# Mutations in a minibinder designed against a GIY-YIG domain-containing protein

Target, a GIY-YIG domain-containing protein: MAAAKKPKWWVYVLRCADGTLYTGVTTDVPRRLAQHNAGTAAKYTRSRGPVEVVHTEPAKGRGPALRREAAIKKLPRADKLALVARRAA

Starting minibinder: QSAEEEYKDFIDFIENLKSGDYEAAIESLEKFLESEEQGAAFYENGDYEGLSDAISAMQNNAGLSKKQKKKLDKLIDKLIDFIEEKEEEEEQ

Here is the predicted structure of the unmutated complex.
């Protein structure tokens, strides 16, 4: 394939060691998880490790990924828990 | 000094957020959004994972006033709009 492929973007949700949830975007969920657990991603997760992925969604690009992340962060707690419960299994 | 200087006002926005200088952060993000050249450079080379983390830190920050949060949320929406617009232009 000579034409460059656009990277696939993901929206993900982590459960932190203190039970809180963290939402972000990435092109590579396993890599980003490792960065969070190594303490090289966000201060929030650095102080609340270890973290685990409890939800992922594909997105059509970086803009749509950021937009969906914002929407998930605004969800009522019950809806956030429902979203995460479906993927944790 | 070289790549990140291509979108210096965005870098200033991030640093001002971290230092708690929220009015300077707002001003820096406004200046960034006014620059087509910086916007194009950020679109091509920017750290979107880091942007996501910065937005999260901002939203959980009790030190931001209600007015400041509202203003920053509006500017972040404009940034996301810009990123989406650039992606659509690439696909055309």
């Amino acid at each position: 394939m000579a034409a460059a492929k656009k990277p696939k973007w993901w929206v993900y949700v982590l459960r932190c060691a203190d039970g809180t949830l963290y939402t972000g975007v990435t092109t590579d969920v396993p890599r980003r998880l490792a960065q969070h657990n190594a303490g090289t991603a966000a201060k929030y997760t650095r102080s609340r490790g270890p973290v685990e992925v409890v939800h992922t969604e594909p997105a059509k690009g970086r803009g749509p990924a950021l937009r969906r992340e914002a929407a998930i962060k605004k969800l009522p707690r019950a809806d956030k828990l429902a979203l995460v419960a479906r993927r944790a299994a | 000094q070289s790549a990140e200087e291509e979108y210096k006002d965005f870098i200033d926005f991030i640093e001002n957020l971290k230092s708690g200088d929220y009015e300077a952060a707002i001003e820096s993000l406004e200046k960034f959004l006014e620059s087509e050249e910086q916007g194009a450079a950020f679109y091509e080379n920017g750290d979107y994972e880091g942007l996501s983390d910065a937005i999260s830190a901002m939203q959980n920050n009790a030190g931001l006033s209600k007015k400041q949060k509202k203003k920053l949320d509006k500017l972040i929406d404009k940034l996301i709009d810009f990123i989406e617009e650039k992606e659509e232009e690439e696909e055309q």

All structures and effects described here come from a structure prediction model, not from measurement, and real binding may differ.

## Round 1

Relative to the starting binder, the initial reference, Ser52Asn + Ile80Val + Glu87His was predicted to be strongly deleterious. In the reference, Ser52 on helix 4 hydrogen-bonded to target Glu69, and Ile80 on helix 5 lay against target Leu66 and Arg67. Glu87 formed a salt bridge with target Arg62 and hydrogen bonds to the backbone there and at Gly63. The variant could not be placed reliably, so its contacts were unknown, although histidine would lack the negative charge that suited this site.

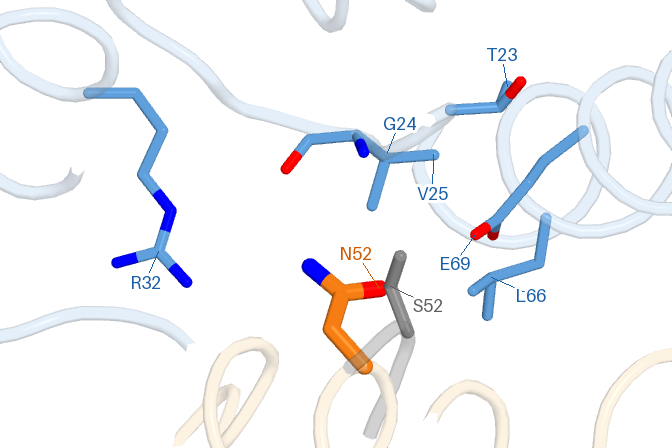
Ser52Asn, with the variant overlaid on the earlier pose, near target Arg32, Leu66 and Glu69 (old side chain gray, new orange, target residues blue). Throughout, dashed lines are the polar contacts of just the one model drawn; the discussion ignores those that don't recur across predictions.

## Round 2

Tyr48Arg + Asp53Tyr + Glu91Leu was computed to be highly unfavorable. Binder Tyr48 had rested against target Trp9 and Arg62, while Asp53 had paired with target Arg32 and hydrogen-bonded to Tyr22. Glu91 had only grazed target Lys6. No dependable binding mode emerged, possibly because the variant brought a positive charge beside one arginine and removed the acidic partner of another.

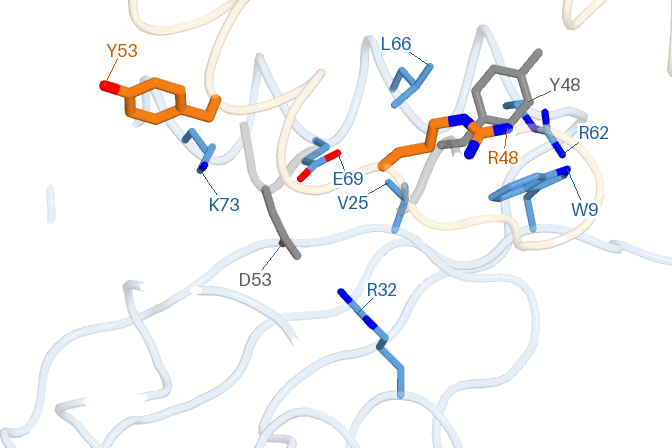
Tyr48Arg and Asp53Tyr, with target Trp9, Arg32, Arg62 and Leu66.

## Round 3

The predicted effect of Gly39Gln + Tyr43Phe + Gln59Met was deleterious. On binder helix 3, position 39 stayed clear of the target, and Phe43 kept the packing and backbone hydrogen bond that tyrosine had made with target Arg62. Met59 lay against target Lys73, which glutamine had only brushed. These contacts did not explain the decline.

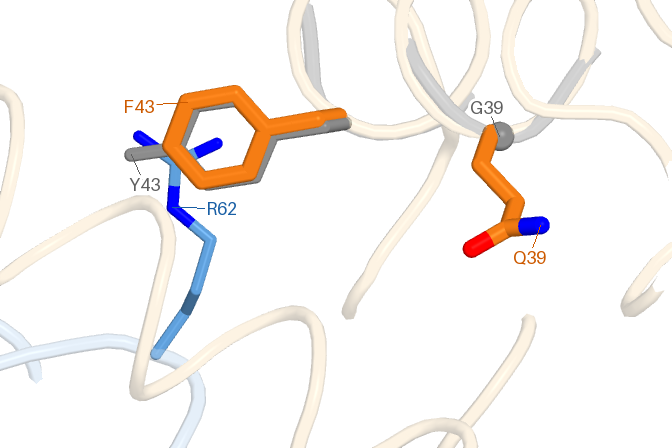
Tyr43Phe and Gly39Gln, with target Arg62.

## Round 4

Asn60Asp + Asp81Asn was predicted to be neutral, and the reference was retained. Binder position 60 remained in marginal contact with target Tyr44. At position 81, a hydrogen bond replaced the salt bridge to target Arg67, and binder Ser56 gained a hydrogen bond to the backbone of target Thr23. The charge at 81 appeared dispensable, perhaps because binder Asp77 and Glu84 also served Arg67.

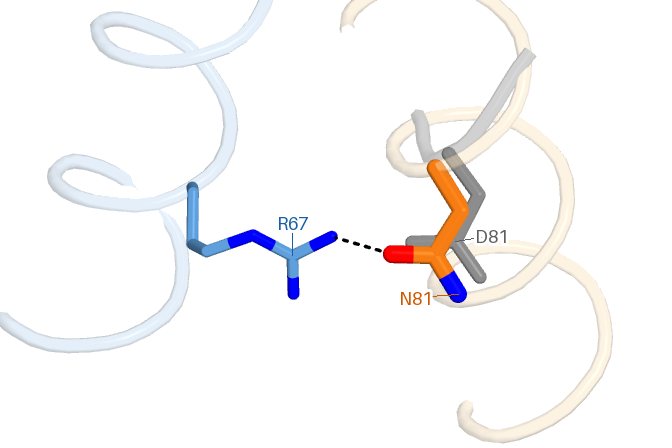
Asp81Asn beside target Arg67.

## Round 5

For Ile80Leu + Glu87Ala, the computed effect was strongly unfavorable. Leu80 still met target Leu66 and Arg67, but Ala87 gave up all of the glutamate's packing, hydrogen bonding and charge pairing along target Gly61, Arg62 and Gly63. That loss was the likelier cause, although a cost from leucine's different branching could not be excluded.

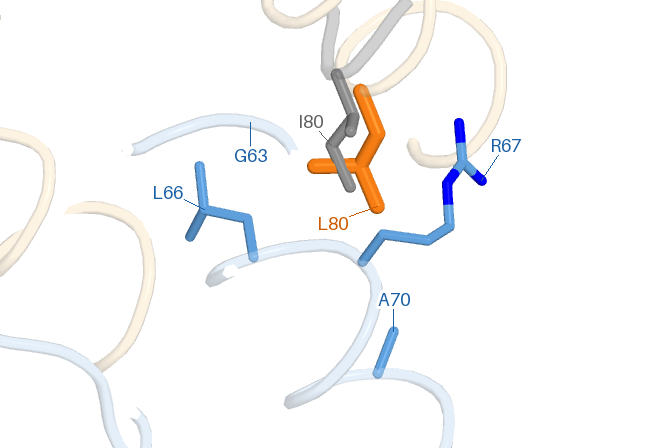
Ile80Leu among target Gly63, Leu66, Arg67 and Ala70.

## Round 6

Asp53Glu + Glu84Gln + Glu91Lys was predicted to be neutral and was not adopted. The longer Glu53 kept the salt bridge to target Arg32 and reached Ala41 as well as Ala42, but lost the hydrogen bond to Tyr22. Gln84 hydrogen-bonded to target Arg67 in place of a salt bridge, and its packing moved from Gly63 to Pro64. Lys91 found the backbone of target Lys60. As in round 4, Arg67 seemed to tolerate an amide replacing one of its acidic partners.

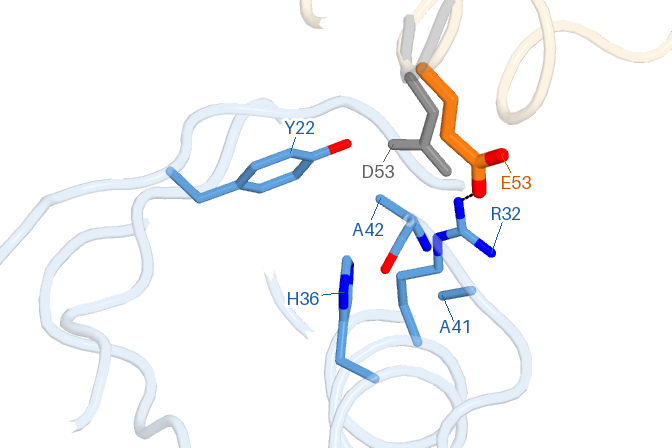
Asp53Glu with target Tyr22, Arg32, Ala41 and Ala42.

## Round 7

Ser56Asn + Asp77Glu was predicted to be beneficial and became the reference. Binder Ser56 had lain against target Tyr22 and hydrogen-bonded to Lys73. Asn56 kept both interactions and added hydrogen bonds to target Tyr22, Glu69 and the Thr23 backbone, as suits an amide that can both donate and accept. Binder Gln59 also gained a hydrogen bond to target Lys73. Glu77 lost the salt bridge to target Arg67, so the network around Asn56 was the more plausible source of the gain.

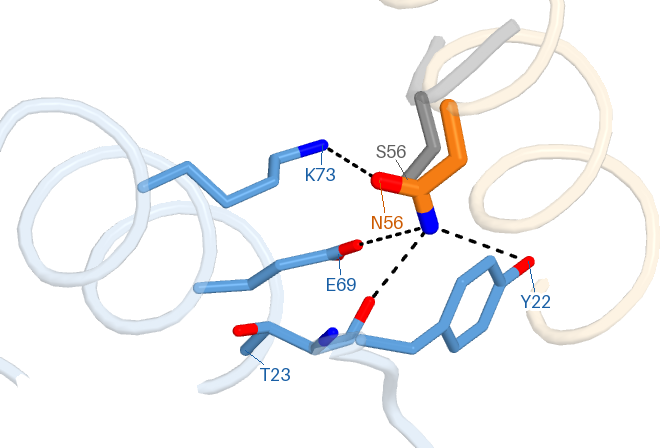
Ser56Asn among target Tyr22, Thr23, Glu69 and Lys73.

## Round 8

Against the new reference, Gln59Glu + Asn60Asp was computed to be unfavorable. Glu59 lay alongside target Lys73, losing glutamine's hydrogen bond without forming a salt bridge. Asp60 contacted target Tyr44 as asparagine had. A new salt bridge between binder Glu90 and target Lys6 did not compensate. The adjacent carboxylates may have paid for leaving water without finding charged partners.

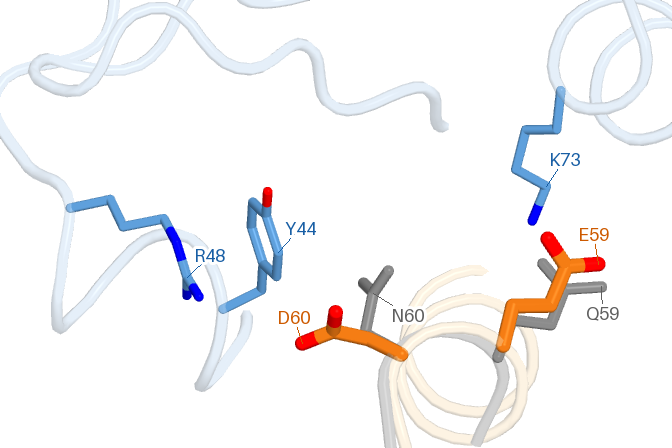
Asn60Asp and Gln59Glu, with target Tyr44, Arg48 and Lys73.

## Round 9

Ser19Asn + Gln59Glu + Asn60Asp was predicted to be deleterious. Position 19, on binder helix 1, had no lasting contact with the target in either form. Glu59 again lost the hydrogen bond to target Lys73, and Asp60 stayed against target Tyr44. Adding Ser19Asn thus failed to rescue the acidic pair.

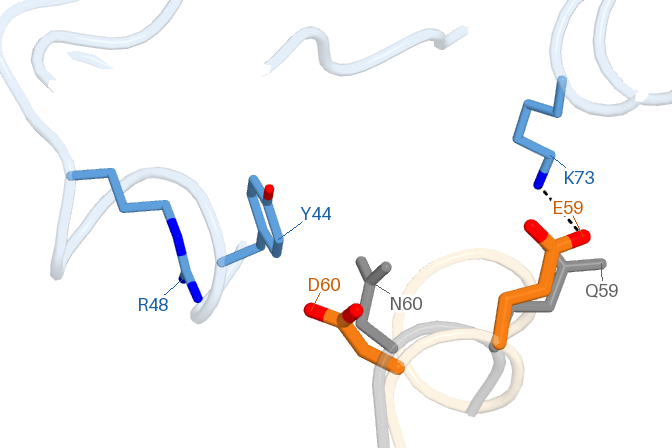
Asn60Asp and Gln59Glu in this variant, near target Tyr44, Arg48 and Lys73.

## Round 10

Tyr48Trp + Ile80Leu + Glu91Asp had a strongly deleterious predicted effect. The larger Trp48 retained target Trp9 and Arg62 and reached Leu66, Leu80 kept isoleucine's partners, and Asp91 lost only glancing contacts. Elsewhere, binder Glu77 paired with target Arg67, while Glu84 left target Gly63. These shifts hardly accounted for so large a decline. Ile80Leu was shared with round 5, raising the possibility that shape mattered at position 80.

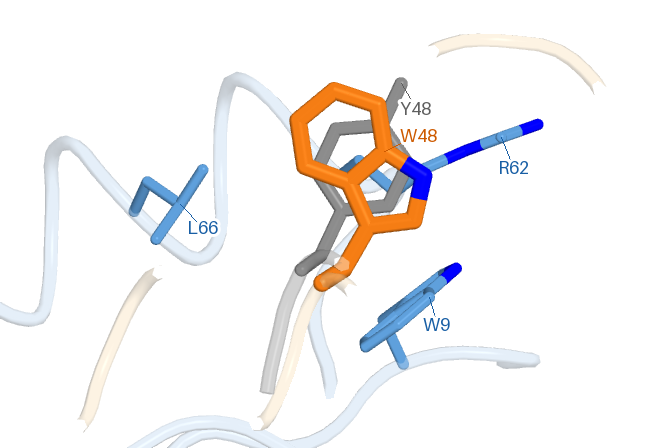
Tyr48Trp with target Trp9, Arg62 and Leu66.

## Round 11

The combination Tyr43Ser + Glu87Leu was computed to be unfavorable. Ser43 preserved the backbone hydrogen bond with target Arg62 but had no ring to lay against it. Leu87 touched Arg62 without any of the glutamate's polar bonds, and binder Ile83 lost contact with that arginine. New interactions, including salt bridges from binder Glu77 and Glu90 to target Lys74 and Arg62 respectively, apparently could not replace this close enclosure of Arg62.

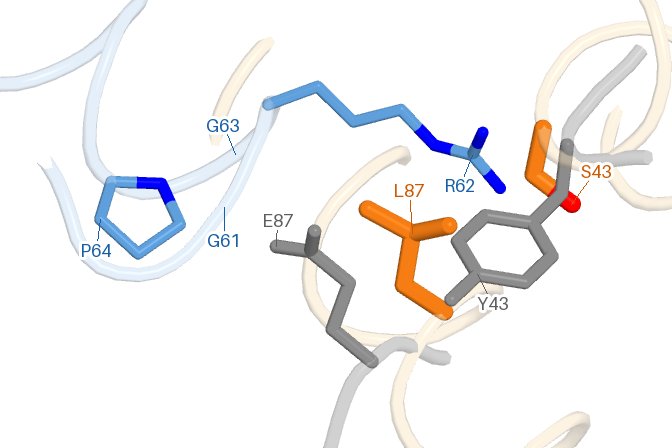
Glu87Leu and Tyr43Ser beside target Gly61, Arg62, Gly63 and Pro64.

## Round 12

Tyr48Leu + Ile80Arg was predicted to be severely deleterious. Leu48 kept target Trp9 and Arg62 and added Leu66. Arg80 remained against target Leu66 but exchanged Arg67 for Ala70, consistent with repulsion between arginines. Although binder Glu77 gained a salt bridge to target Arg67, hydrogen bonds from Asn56 to target Glu69 and from Gln59 to target Lys73 disappeared, suggesting that the disturbance spread along helix 4.

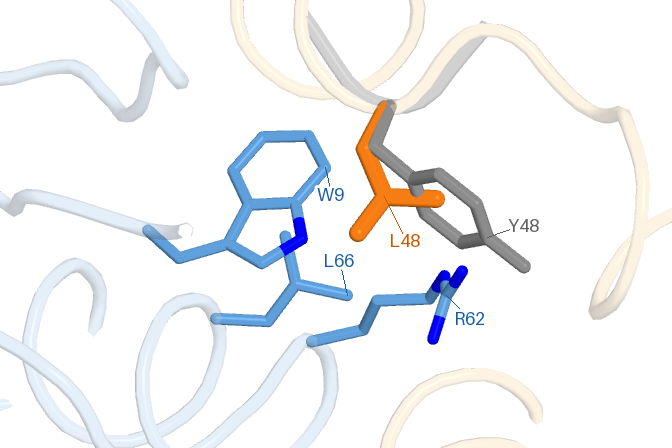
Tyr48Leu with target Trp9, Arg62 and Leu66.

## Round 13

The computed effect of Tyr48Asp + Gln59Glu was unfavorable. Asp48 still touched target Trp9 and now formed a salt bridge with Arg62, while Glu59 formed one with target Lys73. Binder Ile80 also reached target Gly63. However, Glu87 lost its own salt bridge to Arg62. Asp48 may simply have taken over an existing charge pair at the expense of aromatic packing.

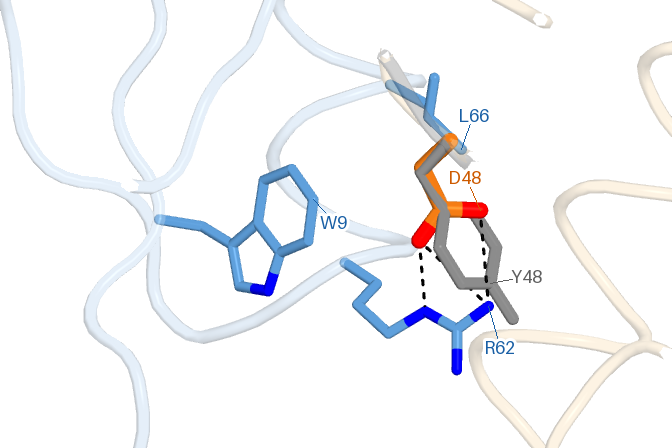
Tyr48Asp with target Trp9, Arg62 and Leu66.

## Round 14

Gln59Glu + Asn60Asp + Asp81Asn was predicted to be deleterious. Glu59 made no polar bond to target Lys73, and Asp60 only skimmed target Tyr44. Asn81 traded its salt bridge with target Arg67 for a hydrogen bond, while binder Glu77 took up a salt bridge there. The latter two mutations had been neutral together in round 4, on the earlier reference, which pointed to the pairing of Glu59 with Asp60 as a possible liability.

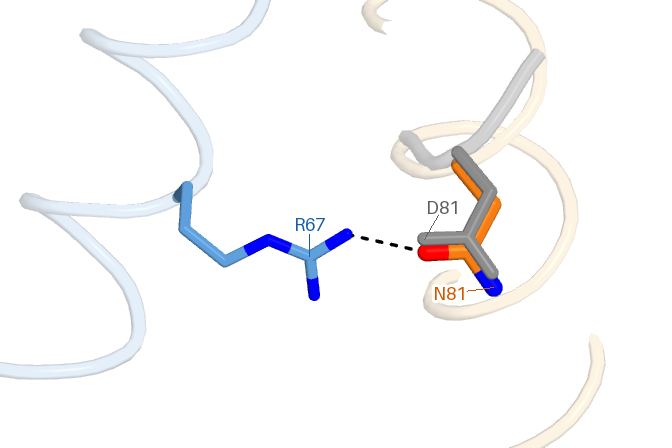
Asp81Asn in this variant, beside target Arg67.

## Round 15

Glu49Leu + Asp53Glu was computed to be very unfavorable. Binder Glu49 had hydrogen-bonded to target Thr26 and formed salt bridges with Arg31 and Arg32, none of which a leucine side chain can do. Asp53 had shared Arg32. The variant's position on the target was too uncertain to assign contacts. Because Asp53Glu had been tolerated within round 6, losing Glu49 was the more probable cause.

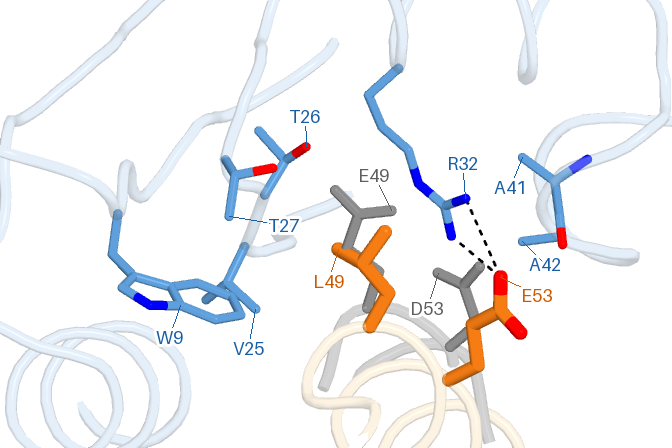
Glu49Leu and Asp53Glu, with target Thr26, Arg32, Ala41 and Ala42.

## Round 16

Ala3His + Ala40Ile + Gln59Glu was predicted to be beneficial, and all three mutations were carried into the reference. Neither position 3, in a binder loop, nor position 40, on helix 3, engaged the target before or after. With Asn60 still beside it, Glu59 replaced the hydrogen bond to target Lys73 with a salt bridge. Binder Tyr48 also reached target Leu66, and Glu90 paired with target Lys6. The Glu59 salt bridge may have helped, but it had also formed in the unfavorable round 13, and indirect effects of His3 or Ile40 remained possible.

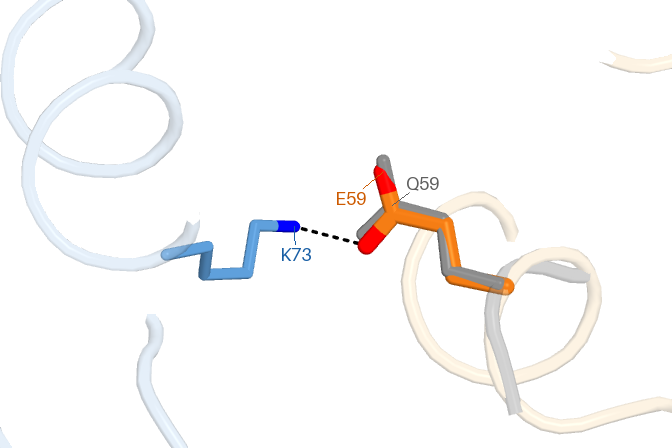
Gln59Glu beside target Lys73.

## Round 17

Lys8Gln + Tyr43Phe + Asn56Ser was computed to be unfavorable. Binder position 8 stayed away from the target, and Phe43 preserved the contacts with target Arg62. Ser56 kept hydrogen bonds to target Lys73 and the Thr23 backbone but lost those to Tyr22 and Glu69. Binder Glu59 also lost its salt bridge to target Lys73, and Ile83 left target Gly63. This supported a role for Asn56, although Tyr43Phe had also been present in the deleterious round 3.

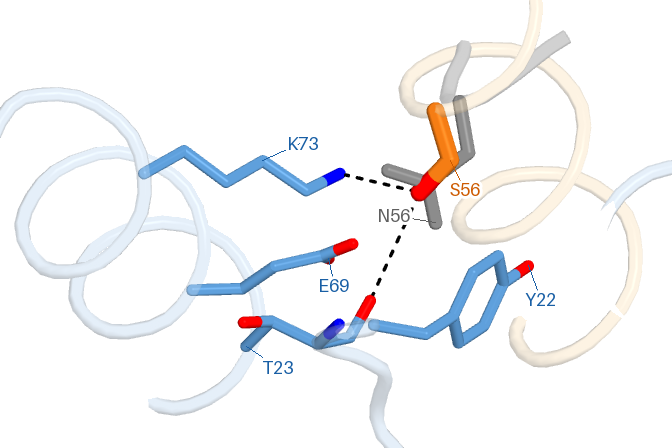
Asn56Ser among target Tyr22, Thr23, Glu69 and Lys73.

## Final design and requirements of the target

The best design was that of round 16, carrying Ala3His + Ala40Ile + Ser56Asn + Gln59Glu + Asp77Glu. These mutations were together predicted to be beneficial relative to the starting binder, and the interface was modelled with confidence.

Final minibinder: QSHEEEYKDFIDFIENLKSGDYEAAIESLEKFLESEEQGIAFYENGDYEGLSDAINAMENNAGLSKKQKKKLDKLIEKLIDFIEEKEEEEEQ

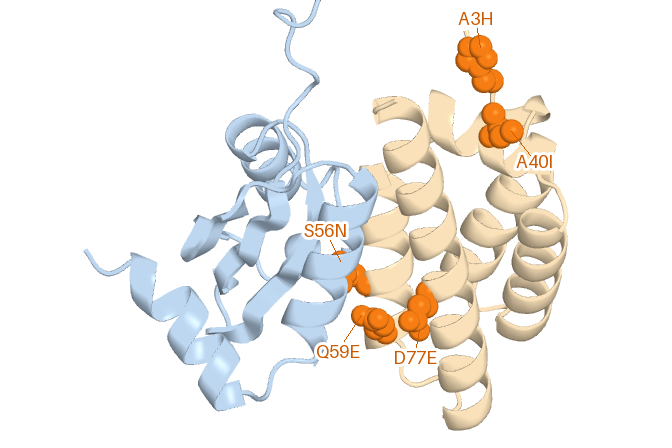
The whole final complex, with the target pale blue, the binder pale orange and side chains that differ from the start as orange spheres.

The predictions favored a binder that met this arginine- and lysine-rich surface with well-placed acids on helices 4 and 5. The strongest cases were Glu49, facing target Arg31 and Arg32, and Glu87, facing target Arg62 and its neighboring backbone. Position 53 accommodated either aspartate or glutamate near target Arg32, whereas an amide was tolerated at either 81 or 84 near target Arg67.

Around target Tyr22, Glu69 and Lys73, the models preferred hydrogen-bonding side chains, notably Asn56, with Ser52 retained nearby. Glutamate at 59 was part of the best design, with a neutral Asn60 beside it. For packing, the predictions favored Tyr43 against target Arg62, Tyr48 against target Trp9, Arg62 and Leu66, and Ile80 against target Leu66 and Arg67. Every variant that replaced one of these three fared worse, even when contacts were preserved, although no mutation was tested alone.

The predictions argued against removing the acid at 49 or 87, placing arginine at 48 or 80, and combining Glu59 with Asp60. An added salt bridge or hydrophobic contact was not enough by itself to make a design favorable.